An antibody Fv against a HicB-like antitoxin

A phenylalanine on a strand of the target stood out at this site, flanked by a proline-containing loop and a helix that mixed hydrophobic and acidic side chains. The target was a HicB-like antitoxin domain-containing protein from Sphingomonadaceae. Every structure and binding outcome here was computed rather than measured.

Target sequence: MTHYIGVVHKDADSSYGIAFPDLPGCFSAGESLAELERNAIEALELFLDGEDVEAFPASDMTDIRAGLPEDDQGAMLMAVPFVRSGGRTVRVNFTVDAATLAAIDAAAKRRKLSRSAFLVSAAHNEMSGAH

Starting Fv: VH: QVQLQESGPGLVKPSETLSLTCSVSGGSDRRYYWTWIRQPPGKGLEWVGYIGSDGIPIYNPSLKSRITISVAPSKNHFSLELTSMTAADTAVYYCARLDMRQEDGDNYWGQGTLVTVSS VL: DIVMTQSPVSLPVTPGEPASISCNSSQSLTQLNGKINLDWYLQKPGQSPKLMIYLVSDRAFGVPDRFSGSGSGTDFTLKISRVEAEDVGVYYCMQLSHPPFTFGPGTRVDIK

Computed backbone of the complex, before any changes:
């Protein structure tokens, strides 16, 4: 898990924006810091989709602060996690009873996801401690 | 080959809402950003905002309270709504697909559609 | 907001001669990794803008090598080594380093 340091800006209308100095062109926004954090995670995933993470090394917070323009020296910094999902698809097999599989497929359909995408999403949630 | 085409009304009354759609053909890549740009007749270009595949729009602050940009679930079109139109909003509106990472200069623009605000 | 300025406003040129267009930003466009998101567009009469140069100096697909870009910090230049009739139009610089993204006011290139 890599953390990229985001530089947070607040508009006069209480909106938040974030930019990533290590990822030029990666931006996000939110109406609260909690929303900003969730949206920033999505923005990292969009920006880095299909990329080798080693091409975008993450700087630590001290280096980011030292490199900020004078006007941004007082800005809030946020460490935003990025988790690369393996990068390559591999075929896996598992055994599950038919009723459970039907429930999985019904849940996937409600979220407009494939079976595989639903199962991967559920596994990610469990690994992060979400229930 | 990516192609973009704007559609919507050419005439909008003052105080009404503009609604434009950009149709995208030739594929949709998750890493590109769906953008609106406008140009008043005889004047320069103004960035309106964009939306990425993450569904999170970034708006020009000068227009933020009046803009909604959205992308269809199918990713084959995206839209602009701009409320409370005035004469100052008369412009050619362009949709574009920009590569915000700027790795290969892969930018595509629609032909533009003139929107006139008149009573 | 980063203000972009361009000079000259109008540039009449003789075919076959060089042309140079300046673009300046109100603050540095240099990112932490040293990259500068600065583009040049050409808008021919009645057409949408077309990307000519990105990242200060990289030519977009199909752009002739008579077009070159340079610059750093706040000062950027587009050069045309030998102007041709098809190069007529309005040239815009655009910064994509800091939202809101902003364009220069344009430089009109015309044949004398």
């Amino acid at each position: 898990m890599t953390h990229y340091i985001g530089v947070v800006h607040k508009d006069a209308d209480s909106s938040y924006g974030i930019a990533f100095p290590d990822l030029p062109g990666c931006f996000s926004a939110g109406e609260s810091l909690a929303e900003l954090e969730r949206n920033a995670i999505e923005a990292l995933e969009l920006f880095l989709d299909g990329e080798d993470v080693e091409a975008f090394p993450a700087s630590d917070m001290t280096d980011i602060r030292a490199g900020l323009p004078e006007d941004d020296q007082g800005a809030m910094l946020m460490a935003v996690p990025f988790v690369r999902s393996g990068g390559r698809t591999v075929r896996v097999n598992f055994t599950v009873d038919a009723a459970t599989l039907a429930a999985i497929d019904a849940a996937a359909k409600r979220r407009k996801l494939s079976r595989s995408a639903f199962l991967v999403s559920a596994a990610h949630n469990e690994m992060s401690g979400a229930h | 080959q990516v192609q973009l085409q704007e559609s919507g009304p050419g005439l909008v009354k003052p105080s009404e809402t503009l609604s434009l759609t950009c149709s995208v053909s030739g594929g949709s890549d998750r890493r590109y950003y769906w953008t609106w740009i406008r140009q008043p007749p005889g004047k320069g270009l103004e960035w309106v905002g964009y939306i990425g595949s993450d569904g999170i729009p970034i708006y020009n602050p000068s227009l933020k309270s009046r803009i909604t940009i959205s992308v269809a679930p199918s990713k084959n079109h995206f839209s602009l709504e701009l409320t409370s139109m005035t004469a100052a909003d008369t412009a050619v509106y362009y949709c574009a697909r920009l590569d915000m990472r700027q790795e290969d200069g892969d930018n595509y623009w629609g032909q533009g559609t003139l929107v006139t605000v008149s009573s | 907001d980063i203000v972009m300025t361009q000079s000259p406003v109008s540039l009449p040129v003789t075919p076959g001669e060089p042309a140079s267009i300046s673009c300046n930003s109100s603050q540095s466009l240099t990112q932490l990794n040293g990259k500068i998101n600065l583009d040049w567009y050409l808008q021919k009469p009645g057409q949408s803008p077309k990307l000519m140069i990105y990242l200060v100096s990289d030519r977009a697909f199909g752009v002739p090598d008579r077009f070159s870009g340079s610059g750093s910090g706040t000062d950027f230049t587009l050069k045309i080594s030998r102007v041709e009739a098809e190069d007529v139009g309005v040239y815009y610089c655009m910064q994509l380093s800091h939202p809101p993204f902003t364009f220069g006011p344009g430089t009109r290139v015309d044949i004398k």

Numbering is sequential along each chain. Binder residues are marked heavy or light, and all others belong to the target. At the start, light P99 and F101 rested on that phenylalanine, F27. CDR-L1 covered P21 and P24, heavy Y33 and D54 met L46, and heavy R30, R31 and R101 paired with the acidic D49 and E51.

As for heavy R101Y, the first candidate ended up with weaker predicted binding than the start and was dropped. This CDR-H3 arginine had hydrogen bonded to the F47 backbone, lain against F47 and E51, and formed a salt bridge with E51. The tyrosine variant could not be placed reliably, perhaps because a neutral ring cannot replace that charge pairing.

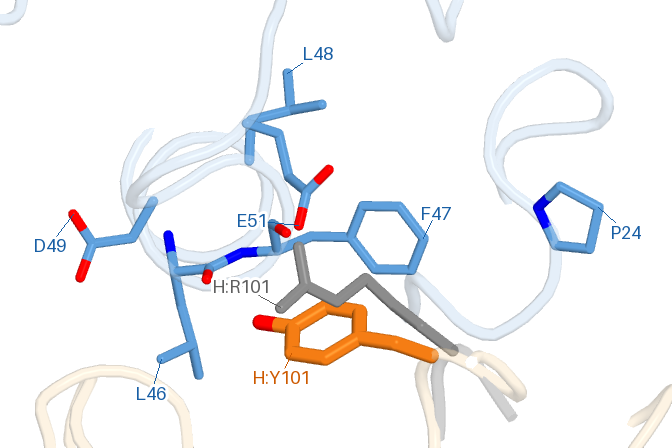
Heavy R101Y laid onto the earlier pose near F47 and E51, with the old side chain gray, the new one orange and target residues blue. Each close-up shows one of several predicted models, with close polar atoms joined by dashes; some don't hold up in repeat predictions, and the text doesn't count them.

In simulations, the candidate with heavy R30F, D54K and P57M was predicted to bind far less favorably than the start. It gave up the salt bridge from heavy R30 in CDR-H1 to D49 and reversed a CDR-H2 charge beside L46, while heavy P57 had only grazed A29. No dependable pose emerged, and the blame could not be divided.

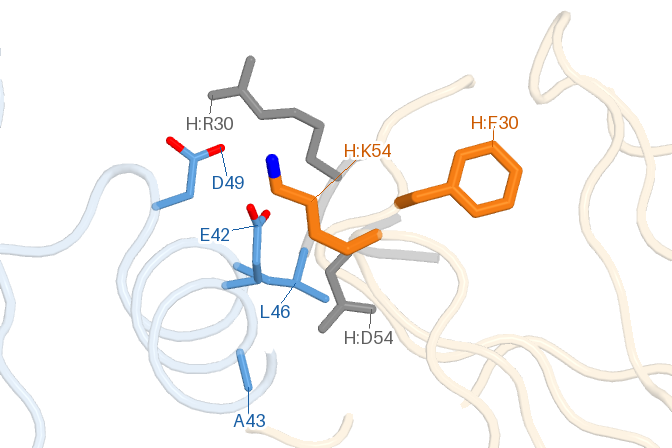
Heavy D54K and R30F laid onto the earlier pose near E42, L46 and D49.

Light P99M was evaluated next and was predicted to bind more strongly than the start. Both residues lay against F27 from CDR-L3, but the longer, flexible methionine may have fitted the aromatic ring more closely. This became the best design so far.

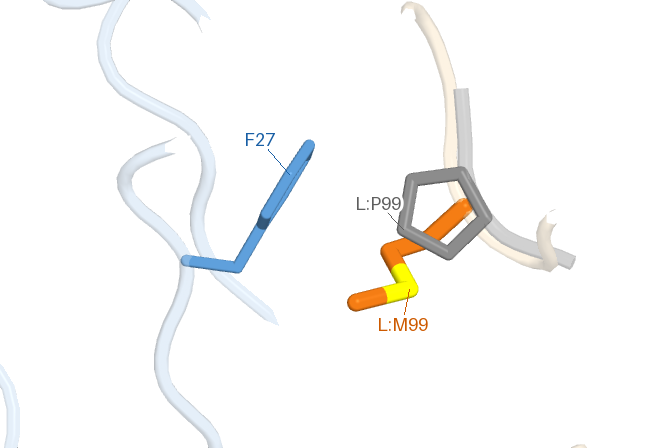
Light P99M beside target F27.

Light L96F likely left complex formation about the same and was not kept. Leucine at this CDR-L3 position only brushed F27, and phenylalanine did no more, so the added ring apparently found little to cover.

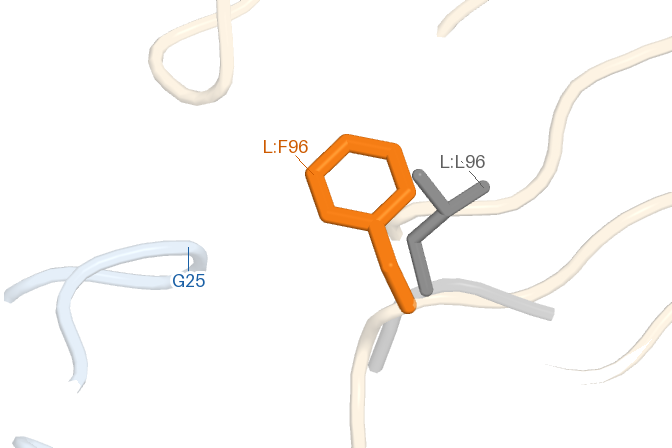
Light L96F near target G25.

Heavy R31K with light N33G and L96M was expected to come out about level with the best design so far. The CDR-H1 lysine preserved the E51 salt bridge and D49 contact, and added packing with L46 and F47 and hydrogen bonds to the F47 and D49 backbones. The CDR-L1 glycine lost the asparagine's contact with P24, and light M96 stayed marginal. Gains and losses may have cancelled, and none of the three was kept.

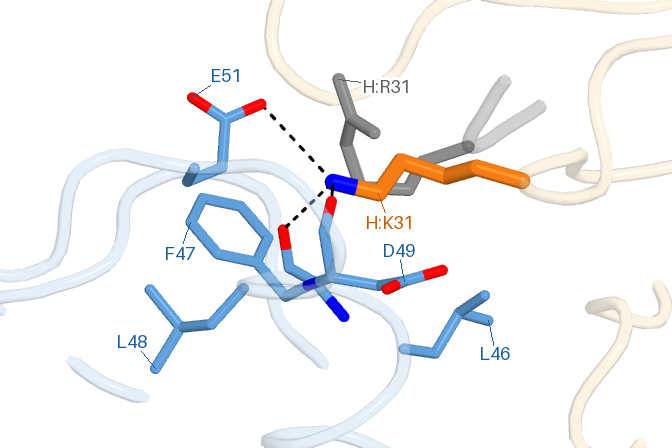
Heavy R31K near L46, F47, D49 and E51.

When the binder took on heavy P57V, heavy R101F and light L96Y, the predicted result was a large loss of binding. The model found no trustworthy arrangement. Heavy P57 and light L96 had been peripheral, so losing the arginine's bonds to F47 and E51 was a plausible cause, though not an isolated one.

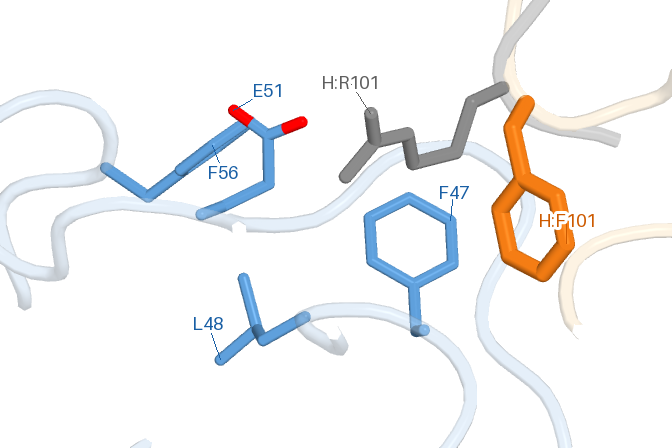
Heavy R101F laid onto the earlier pose near F47, E51 and F56.

As for heavy D54P, the binder ended up far worse in predicted binding, with no settled pose. The aspartate had rested against E42 and L46 on the helix. Proline restricts the backbone and lacks an amide hydrogen, so it may have distorted CDR-H2.

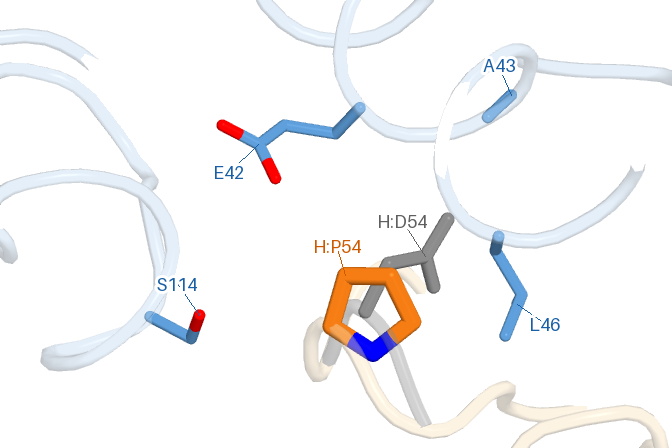
Heavy D54P laid onto the earlier pose near E42, A43 and L46.

The candidate with heavy S53G, P57S and R101M was computed to bind far less favorably than the best design so far, and its placement was uncertain. Heavy S53 and P57 had made only glancing contact with L46 and A29, but replacing them could have loosened CDR-H2. Methionine offered much of arginine's length without its charge or hydrogen bond donors.

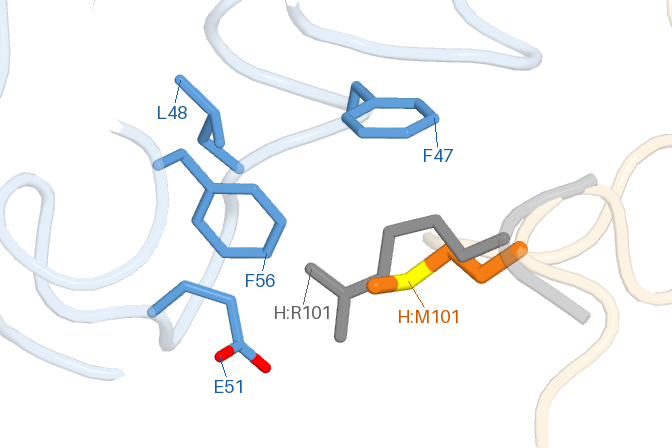
Heavy R101M laid onto the earlier pose near F47, E51 and F56.

Heavy W34R and light L32F, evaluated together, were predicted to strengthen binding, and both were carried forward. In CDR-L1, leucine had met P21, whereas phenylalanine also reached I64 and G67, suggesting a hydrophobic patch with room for a ring. Neither residue at heavy 34 touched the target steadily, but neighboring heavy Y33 traded L46 for F27 and a hydrogen bond to the G25 backbone. The share of each substitution remained unknown.

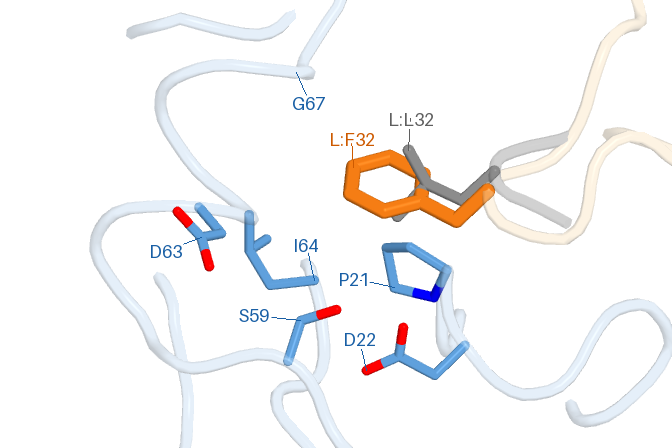
Light L32F near P21, I64 and G67.

Heavy R30Y, heavy G55R and light Q31F together likely favored complex formation, and this became the best design so far. Heavy R30 had by then no lasting contact, while the tyrosine lay against L46, S121, H124 and N125 and hydrogen bonded to D49. Light F31 covered P21 as well as the glutamine's partner P24, consistent with the way aromatic rings stack on prolines. Heavy R55, like the glycine before it, made no steady contact. Elsewhere, heavy S28 gained N125 and heavy R101 gained F56.

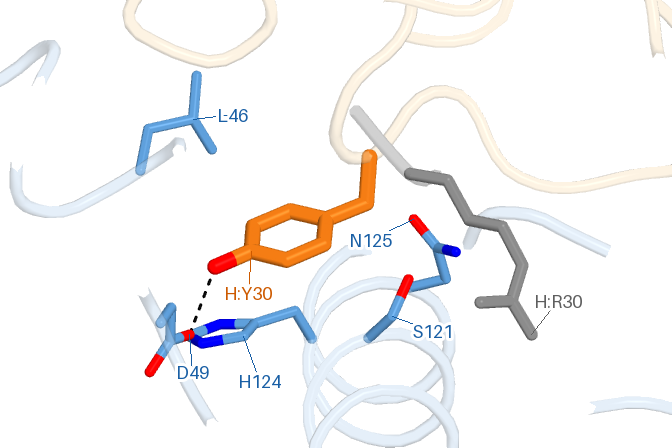
Heavy R30Y near L46, D49, S121, H124 and N125, with the old binder laid onto the new pose.

Heavy E103P with light F31M and N37S was expected to fall far behind the best design so far. The candidate removed the ring over P21 and P24, put a proline into CDR-H3 at the edge of the interface, and shortened a CDR-L1 residue that skimmed P24 and G25. Without a reliable pose, these effects could not be separated.

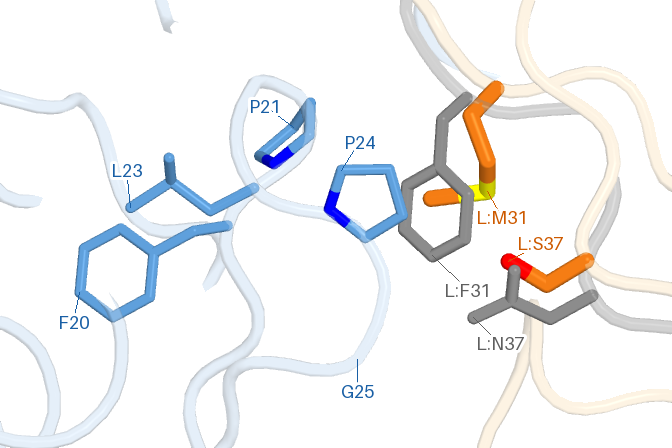
Light F31M and N37S near P21, P24 and G25.

With light N37Y alone, the predicted result was a large loss of binding and an unresolved pose. The asparagine's faint contact with P24 and G25 did not explain so large an effect. Tyrosine may have crowded the target loop or disturbed CDR-L1.

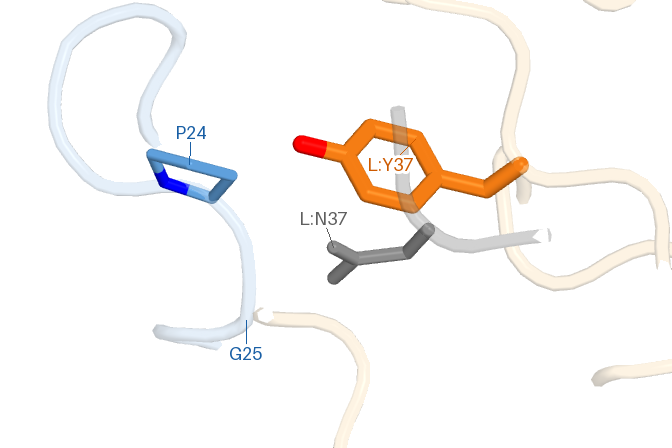
Light N37Y near P24 and G25.

As for heavy D54E, I58E and E103D, the binder ended up far worse in the prediction and could not be positioned with confidence. Two substitutions merely altered the length of an acid, one of them beside L46. The third put a charge where heavy I58 in CDR-H2 had lain against F27 and S28, probably a poor match, although it was not tried alone.

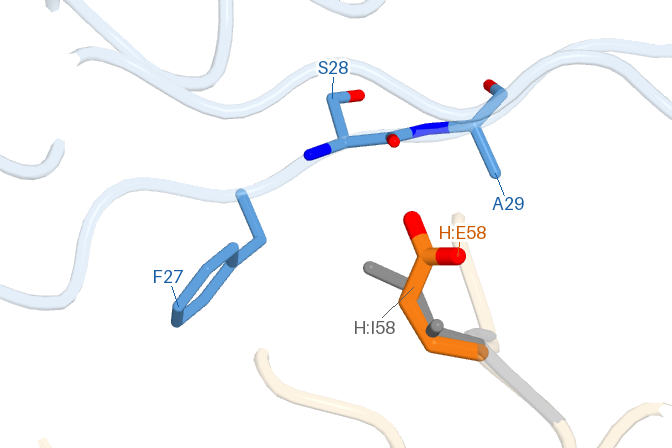
Heavy I58E laid onto the earlier pose near F27, S28 and A29.

In simulations, the candidate with heavy Y30R, heavy D104N and light M99P was predicted to bind less favorably than the best design so far. The arginine formed a salt bridge with D49 but lost the tyrosine's wider contacts. Neutralizing heavy D104 in CDR-H3 removed a salt bridge with R111. Light P99 still met F27, but undid a substitution that had helped by itself, so several causes were plausible.

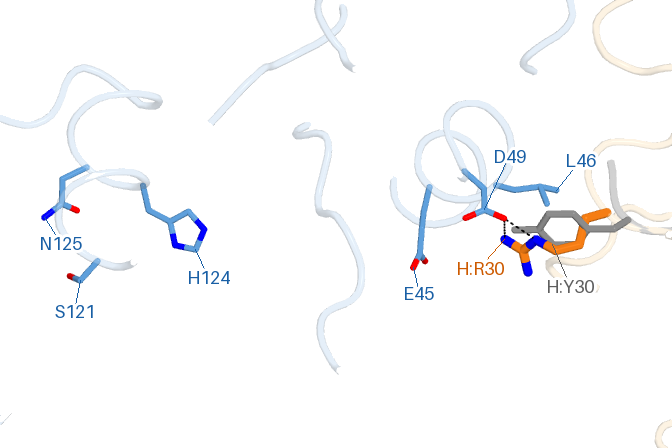
Heavy Y30R near L46, D49, S121, H124 and N125.

Heavy R31K with light F31G and F32L was evaluated next and was predicted to bind far more weakly, in a different pose. Light F32 had packed against P21, S59, I64 and G67 and shared a backbone hydrogen bond with P21, whereas the leucine landed by L46 and D49. Light G31 held nothing steadily, and heavy K31 left the arginine's L46 and D49 contacts to graze S15, A29 and E31. Since the lysine had appeared in a neutral candidate earlier, removing both rings was the likelier cause.

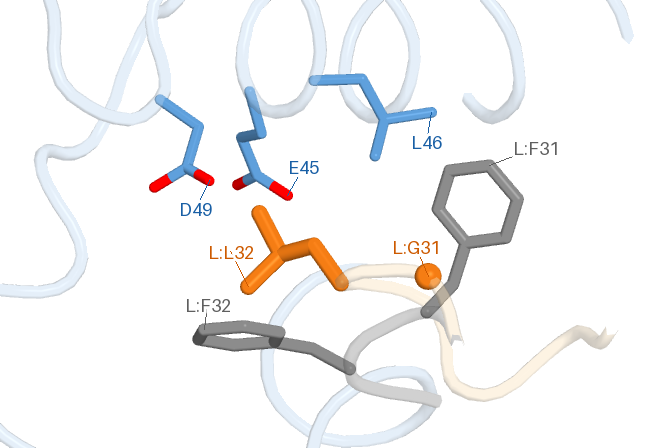
Light F32L and F31G near E45, L46 and D49, with the old binder laid onto the new pose.

Heavy Y30R, heavy G52L and light P100H likely favored complex formation, and all three were kept. In CDR-H2, leucine reached A43 and L46 where glycine had made no steady contact, and light H100 newly brushed D11. The pose shifted, giving E42 a hydrogen bond from heavy S53 and a salt bridge from heavy R55, and the F27 backbone a hydrogen bond from heavy Y33. These gains apparently outweighed losing the tyrosine's contacts, as heavy R30 only grazed L46.

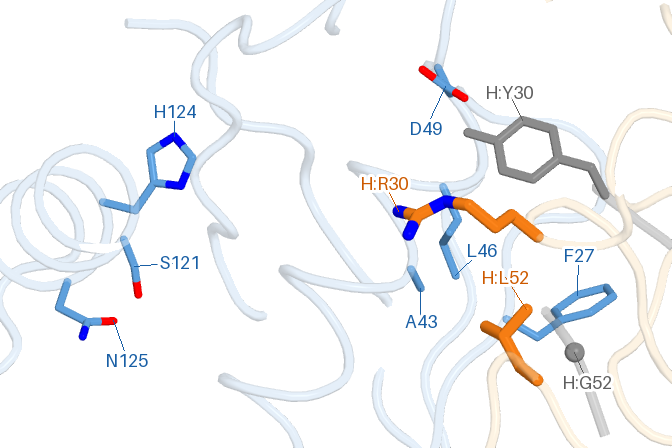
Heavy Y30R and G52L near A43, L46, D49 and H124.

Heavy R101D with light F31G and M99F was expected to come out behind the best design so far and was dropped. The aspartate paired with K112 but abandoned F47, E51 and F56, and the glycine gave up P21 and P24. Light F99 added H9 to the methionine's G17 and F27 contacts, but any benefit was masked.

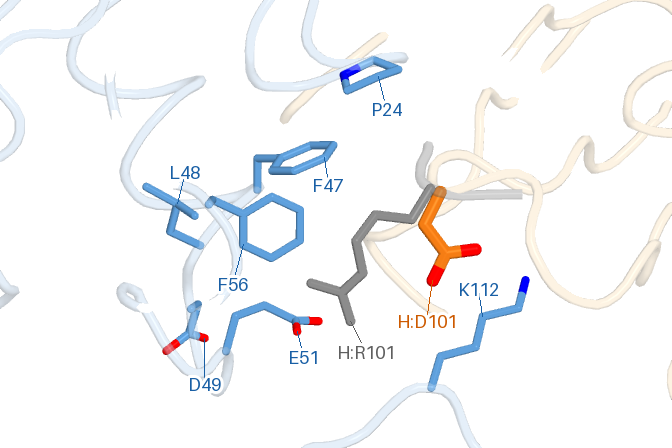
Heavy R101D near F47, E51, F56 and K112.

The overall best design carried heavy W34R, G52L and G55R and light Q31F, L32F, P99M and P100H, with heavy 30 back to arginine. It was predicted to bind far better than the start, with a confidently modelled interface.

Final Fv: VH: QVQLQESGPGLVKPSETLSLTCSVSGGSDRRYYRTWIRQPPGKGLEWVGYILSDRIPIYNPSLKSRITISVAPSKNHFSLELTSMTAADTAVYYCARLDMRQEDGDNYWGQGTLVTVSS VL: DIVMTQSPVSLPVTPGEPASISCNSSQSLTFFNGKINLDWYLQKPGQSPKLMIYLVSDRAFGVPDRFSGSGSGTDFTLKISRVEAEDVGVYYCMQLSHMHFTFGPGTRVDIK

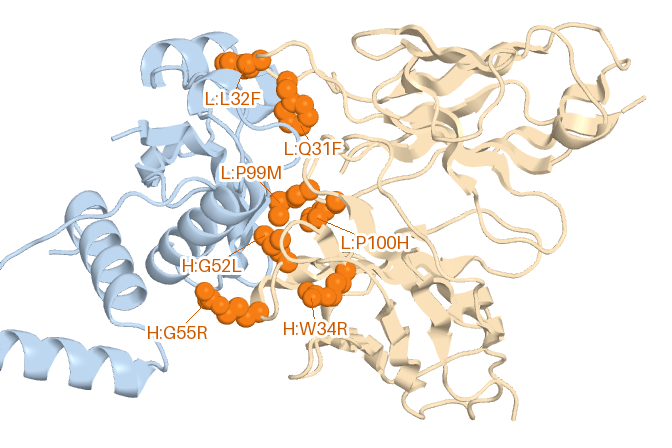
The whole final complex, with the target pale blue, the binder pale orange and side chains that differ from the start as orange spheres.

The predictions favored hydrophobic cover for F27 from light M99 and F101 and heavy Y33 and I58, with light P99M the only gain shown in isolation. They favored aromatic rings at light 31 and 32 over P21, P24 and I64, and nonpolar side chains at heavy 52 and 100 against L46. The acidic residues suited positive partners: heavy R55 for E42, framework heavy K64 for D11, and especially heavy R101 for E51, since every candidate that replaced it fared worse.

The predictions argued against proline at heavy 54 and tyrosine at light 37 and, less certainly because other substitutions came along, against an acid at heavy 58 or stripping the CDR-L1 rings. Changing light 96 offered no visible gain, and the value of tyrosine at heavy 30 seemed to depend on the pose.